# Shaping a minibinder for a Kocuria transcriptional regulator

An exposed strand, a few greasy side chains and a scattering of charges make an awkward surface to bind. A partner has to replace the hydrogen bonds that water provides, cover the nonpolar patches and accommodate both acids and bases, all with one fold. That is the problem posed by this site on a transcriptional regulator from Kocuria.

The target, which may be one domain of the full protein: MQVYLSATEAAVRQGLTREGFYHRLRRYPLPPDAMIGKTKGWLPETIDAHAATIPPPGPPAHETRTPNPETP

The starting binder, with 82 residues: AVKFFIKDNTRGFILDDGTIYELTEKQFEKAGEKIEKKADEQAVLMDDNGDKVPAYSPKAIAKQIKIDAKIGKEVAKEVLAE

Every structure and binding effect described here is computed, not measured. All edits are to the binder, and each variant is built on and compared with the reference, the best design so far.

## A39K and Q64F

What happens with a lysine and an aromatic ring beside target R18? Predicted affinity falls steeply. In the reference, binder A39 rests against R18, while Q64 touches target T8, T17 and R18 and hydrogen bonds to the arginine's backbone. The variant has no reliable pose, so its contacts are unknown. Charge repulsion from the lysine or crowding by the ring could be responsible.

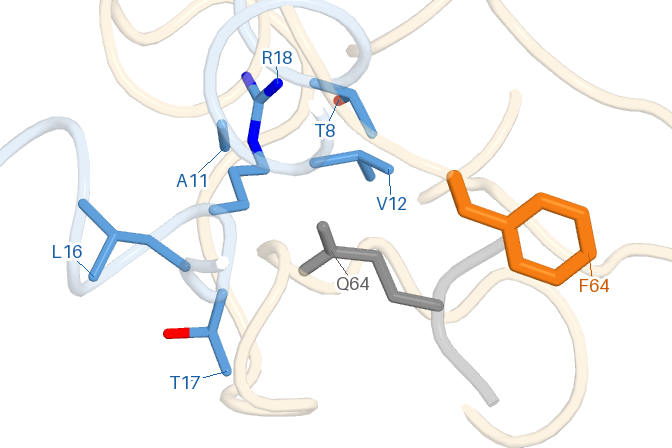
Q64F laid onto the earlier pose near target T8, T17 and R18, with the old side chain gray, the new one orange and target residues blue. Here and below, any dashes link polar atoms that lie close in one sampled model; the discussion ignores those that don't recur across predictions.

## E36Q and D40N

How much changes when two acids on the first helix become amides? Predicted affinity holds about steady. Binder E36 and D40 both form salt bridges with target R18, and E36 also hydrogen bonds to target Y22. The amides give up these interactions, and binder A39 loses touch with R18. Perhaps the bridges only just repay the cost of displacing water.

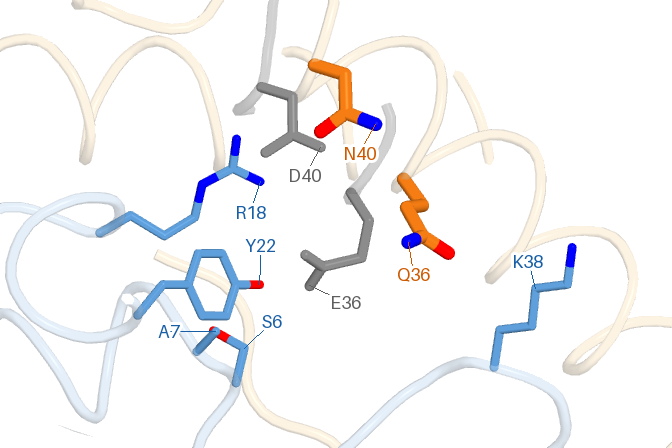
E36Q and D40N near target R18 and Y22.

## A1I, F28V and Q64G

Can the binder trade a larger first residue for two smaller ones elsewhere? The calculation shows no real preference. I1 exchanges packing on target E9 for a backbone hydrogen bond to target S6, and V28 still reaches target I36. G64 gives up nearly all the glutamine's contacts, which suggests they are dispensable, though gains near the binder's N-terminus may compensate.

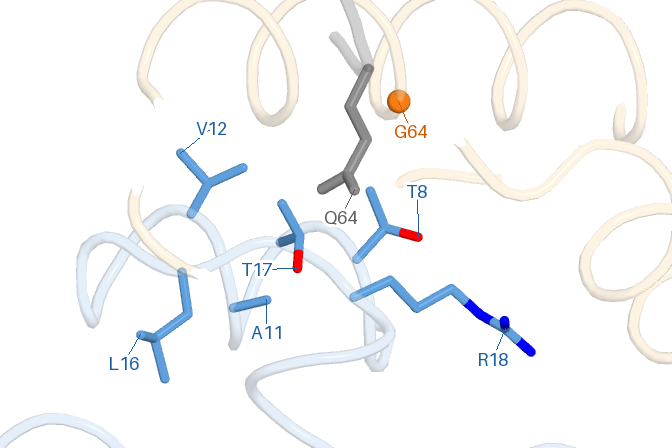
Q64G near target T8, T17 and R18.

## G32A and Y56N

What comes of adding a methyl group to the first helix and removing a loop aromatic? Predicted affinity rises, and this variant becomes the reference. Binder G32 only grazes target T39, whereas A32 packs against both I36 and T39. Alanine also suits a helix better than glycine. N56 loses the tyrosine's contact with target P57, so the alanine is the likelier contributor, although the edits are not tested apart.

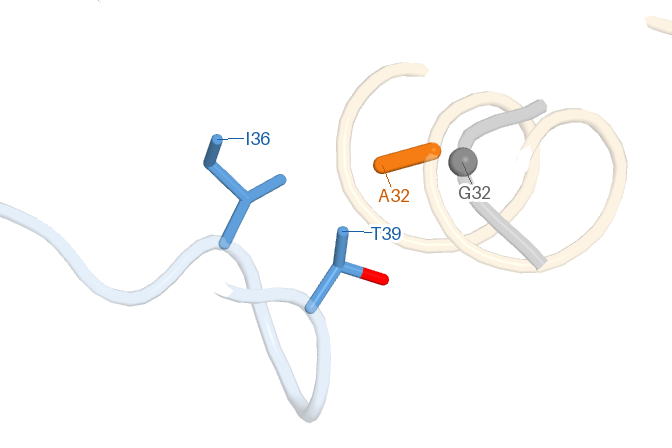
G32A beside target I36 and T39.

## K3Y, E29L and A32L

Does this edge of the interface take to more hydrophobic side chains? The combination is predicted to diminish binding. Y3 keeps the lysine's packing on target V3 and L5 but loses its salt bridge to E9. L29 retains target I36 and lets go of G37. L32 reaches the same partners as alanine, so its bulk may add little while the lost charge pair costs something.

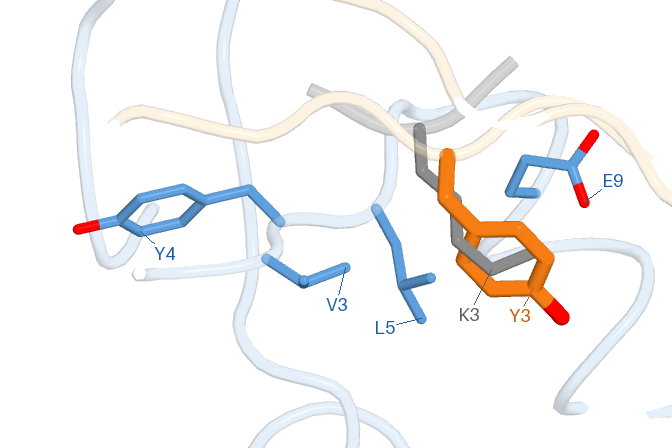
K3Y beside target V3, L5 and E9.

## L45D and A55T

How do an acid and a threonine fare in the binder's long loop? Predicted affinity is essentially unchanged. D45 gives up the leucine's contact with target E19, understandably for a like charge. T55 preserves the backbone hydrogen bond to target T17 and adds packing on G20. The effects may cancel, or both may be small.

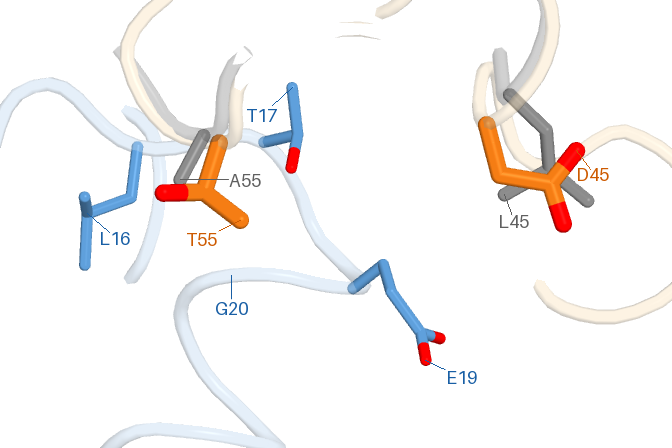
A55T and L45D near target T17, E19 and G20.

## D16N, E36D and A55T

What if the threonine comes with one acid neutralized and another shortened? Again, the calculation is indifferent. N16 removes a like charge near target E9, D36 keeps the glutamate's links to target R18 and Y22, and T55 again touches target G20. Binder D40 loses its bridge to R18, possibly offsetting any benefit.

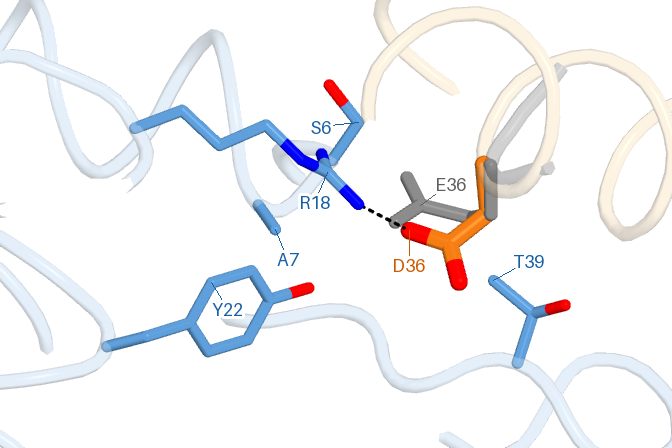
E36D near target R18, Y22 and T39.

## F5M and I65T

Do these two hydrophobic positions notice a change of shape or polarity? Predicted binding stays about level. M5 lies against target M1 just as phenylalanine does. T65 largely withdraws from target V12, which the isoleucine covers, while small gains appear along the binder's strands. Neither original side chain looks irreplaceable, and the reference stays.

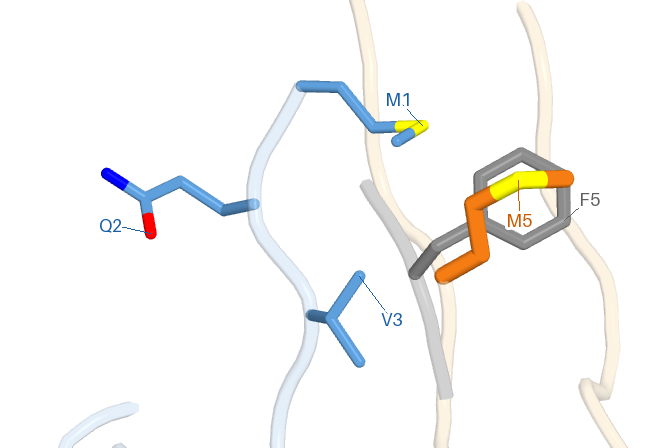
F5M near target M1, Q2 and V3.

## K7D and F13Y

What follows from reversing a loop charge and adding a hydroxyl to the second strand? The pair is predicted to boost binding and is carried forward. D7 touches target M1, as the lysine did, and position 13 has no lasting target contact either way. Elsewhere, binder V2 gains backbone pairing with target S6, A1 meets target T8, and F4 regains target T39. The benefit may come indirectly, from better seating of the first strand.

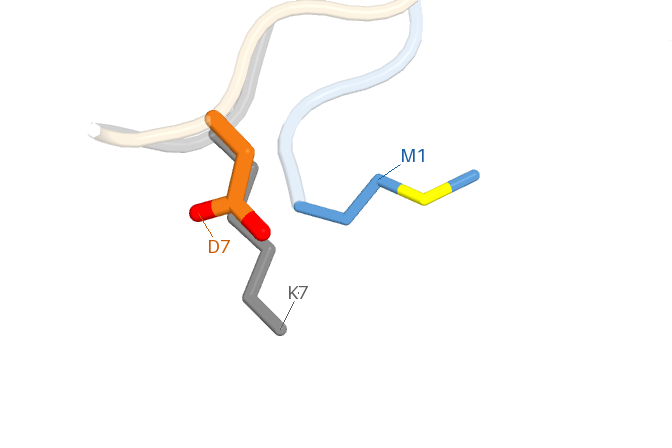
K7D beside target M1.

## F5R and A32M

Is there room for arginine on the first strand and methionine on the first helix? The calculation strongly disfavors them and finds no dependable pose. Binder F5 normally packs on target M1, and A32 sits close against target I36 and T39. Arginine brings charge to a nonpolar contact. Methionine may overfill the alanine's space, which would fit the earlier decline with leucine.

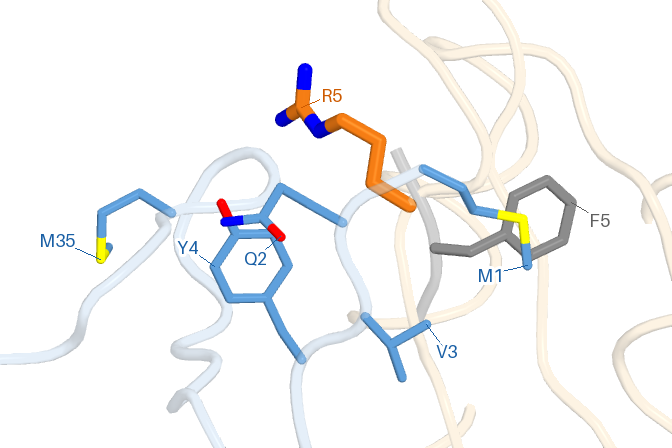
F5R laid onto the earlier pose near target M1, Q2 and V3.

## D7P, E29R and D68F

How does the binder respond when three acids are replaced at once? Predicted affinity drops sharply, and the pose becomes uncertain. In the reference, D7 touches target M1, E29 hydrogen bonds to the backbone of target G37, and D68 hydrogen bonds to target T8. Proline restricts the backbone, arginine reverses a charge, and phenylalanine cannot supply the bond to T8. Any of these could matter.

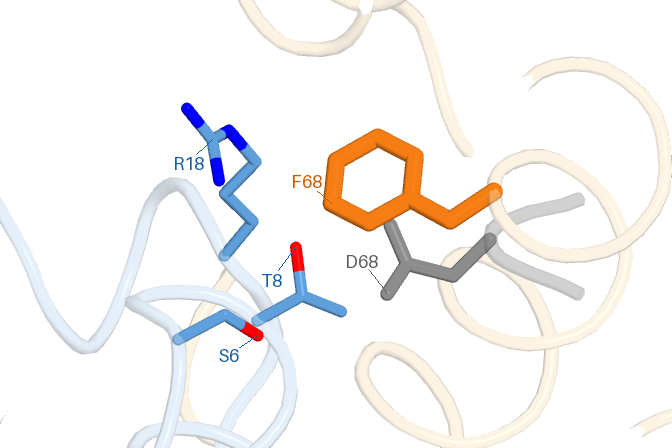
D68F laid onto the earlier pose near target S6, T8 and R18.

## I6T, F28L and A39P

What about two smaller side chains and a proline within the first helix? These edits are heavily disfavored by the calculation, with no trustworthy pose. Binder I6 pairs with the backbone of target Q2 and packs on Y4, while F28 meets target I36 and A39 meets target R18. Since valine is tolerated at 28, a proline-disrupted helix or weaker packing at 6 seems the likelier cause.

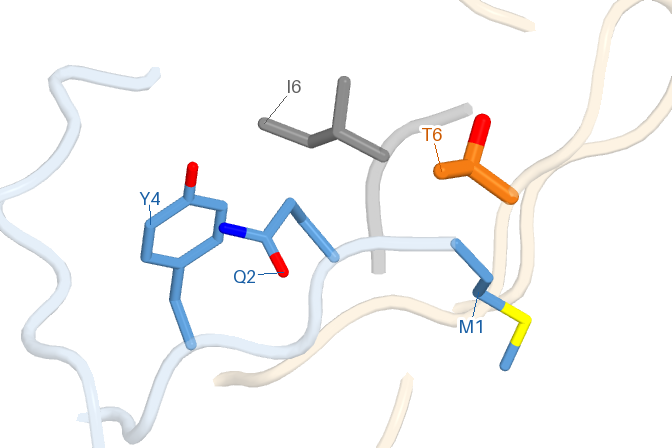
I6T laid onto the earlier pose near target M1, Q2 and Y4.

## A55Q and D68S

Can glutamine in the loop and serine on the second helix serve? Predicted affinity falls. Q55 holds the backbone bond to target T17 and touches G20, much as threonine does. S68 loses the aspartate's hydrogen bond to target T8, and binder V2 loses its backbone pairing with target S6. Serine may be too short to secure this corner.

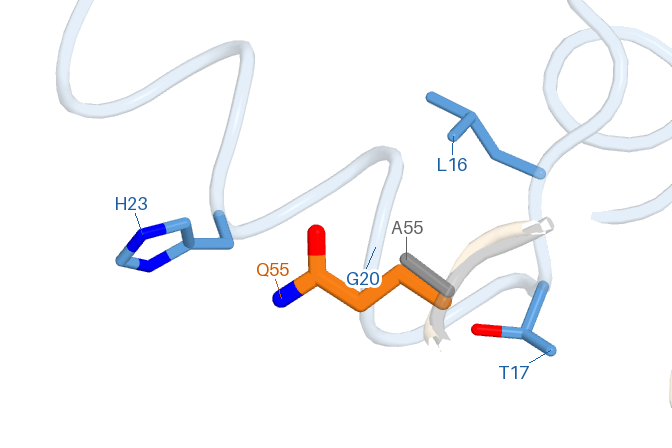
A55Q near target T17, G20 and H23.

## E33D and D68N

Do two conservative swaps make a difference? They are predicted to diminish binding greatly. Binder E33 has a backbone hydrogen bond to target T39, but D33 only brushes K38. N68 loses the bond to target T8, and the V2 pairing with target S6 disappears again. Asparagine is about the size of aspartate, so the carboxylate itself may matter, though aspartate at 33 could also unsettle its helix.

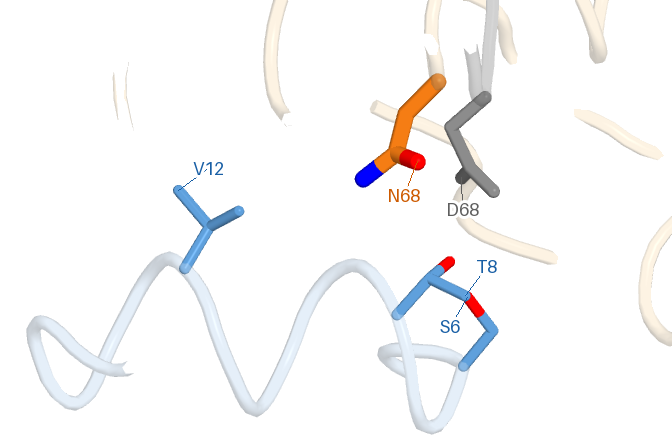
D68N near target S6, T8 and V12.

## I14K, E29Q and Q64W

What do a lysine, an amide and a tryptophan do together? Predicted affinity falls a long way. K14 loses a marginal contact with target M1, and Q29 shifts its hydrogen bond from the backbone of target G37 to that of I36. W64 packs on target T8, T17 and R18 but loses the bond to R18's backbone. Binder V2 also loses its bonds to target S6, so the large ring may be displacing its neighbors.

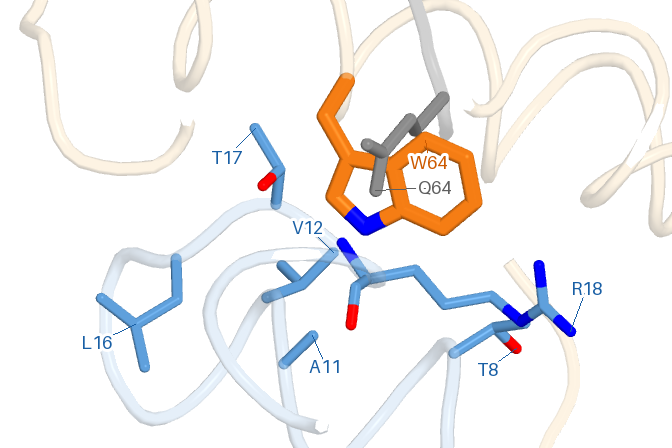
Q64W near target T8, T17 and R18.

## K59E and A69V

What is the effect of two edits on the second helix, away from the interface? The calculation favors them, making this the new reference. Neither position contacts the target consistently, before or after, and binder Q64 even loses its hydrogen bond to the backbone of target R18. The contacts do not explain the gain.

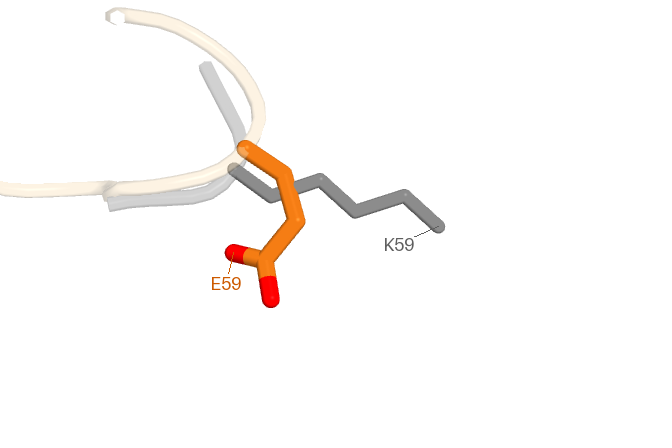
K59E, with no target residue close enough to be drawn.

## F4N and A55V

How do a polar residue at 4 and a branched one at 55 fare? Predicted affinity plunges, leaving no credible pose. Binder F4 pairs with the backbone of target Y4 and packs on S6, I36 and T39, while A55 bonds to the backbone of target T17. Threonine, shaped much like valine, is tolerated at 55, so losing the aromatic ring is the more plausible cause.

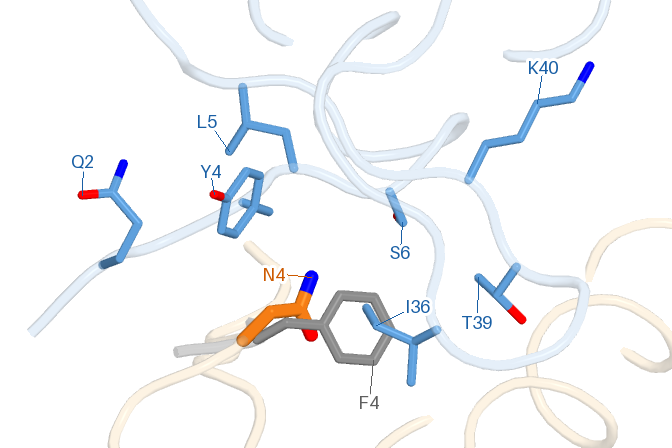
F4N among target Y4, S6, I36 and T39.

## L45N, D51N and E82Q

What happens when three loop residues become amides? Predicted affinity rises, and all three edits join the reference. N45 keeps the leucine's contact with target E19, while positions 51 and 82 remain clear of the target. A neutral polar group may suit that glutamate, and removing two acids could ease repulsion, but the contacts show no clear cause.

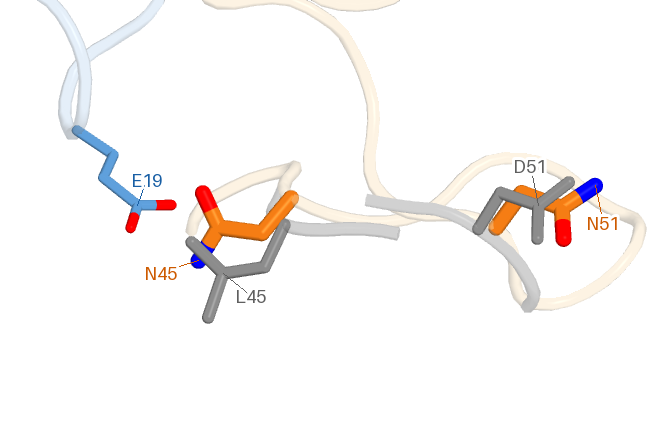
L45N and D51N, shown with target E19.

## V44I and Q64M

Does extra hydrophobic surface near target T17 change things? The variant is disfavored by the calculation. Like valine, I44 only skims T17. M64 extends the glutamine's packing from target R18 to T8 and T17, but binder D68 loses its hydrogen bond to T8, and A55 loses one to T17. The extra packing seems to come at the expense of neighboring polar contacts.

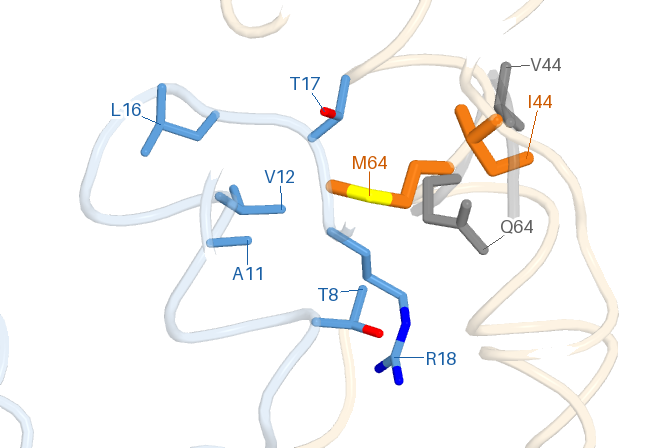
Q64M and V44I near target T8, T17 and R18.

## The resulting design

The best design overall carries K7D, F13Y, G32A, L45N, D51N, Y56N, K59E, A69V and E82Q. Its predicted affinity is far above that of the start, and its interface is modelled with confidence.

Its sequence: AVKFFIDDNTRGYILDDGTIYELTEKQFEKAAEKIEKKADEQAVNMDDNGNKVPANSPEAIAKQIKIDVKIGKEVAKEVLAQ

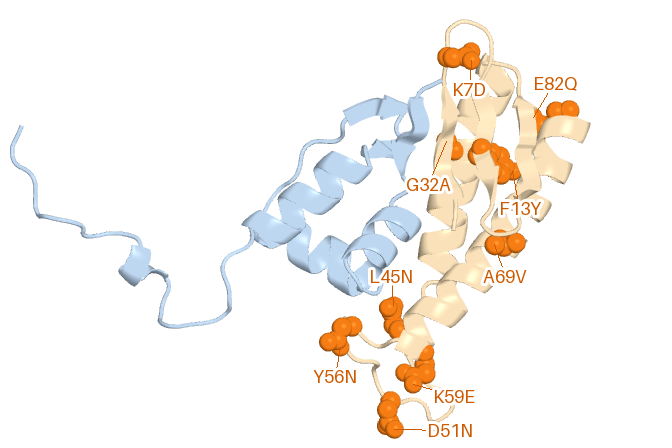
The final complex, with the target pale blue, the binder pale orange and the side chains that differ from the start as orange spheres.

## What this target wants from a binder

The predictions favor a binder built around strand pairing, with the backbones of binder V2, F4 and I6 bonded to target S6, Y4 and Q2. They favor keeping an aromatic ring at binder position 4 and a small alanine at 32, both against target I36 and T39. Phenylalanine or methionine suits position 5, and K3 supplies a countercharge to target E9.

On the second helix, I61 covers the patch around target V12, and aspartate appears preferred at 68 for its bond to target T8. In the loop, alanine or threonine at 55 holds the backbone bond to target T17, while N45 and K52 meet target E19, the lysine through a salt bridge. The binder's acids at 36 and 40 pair with target R18 but seem more negotiable.

The calculations argue against large hydrophobic side chains at 32 and 64, replacing D68, arginine at 5, and lysine or proline at 39. Each of these changes comes bundled with other edits, so the cautions remain inferences.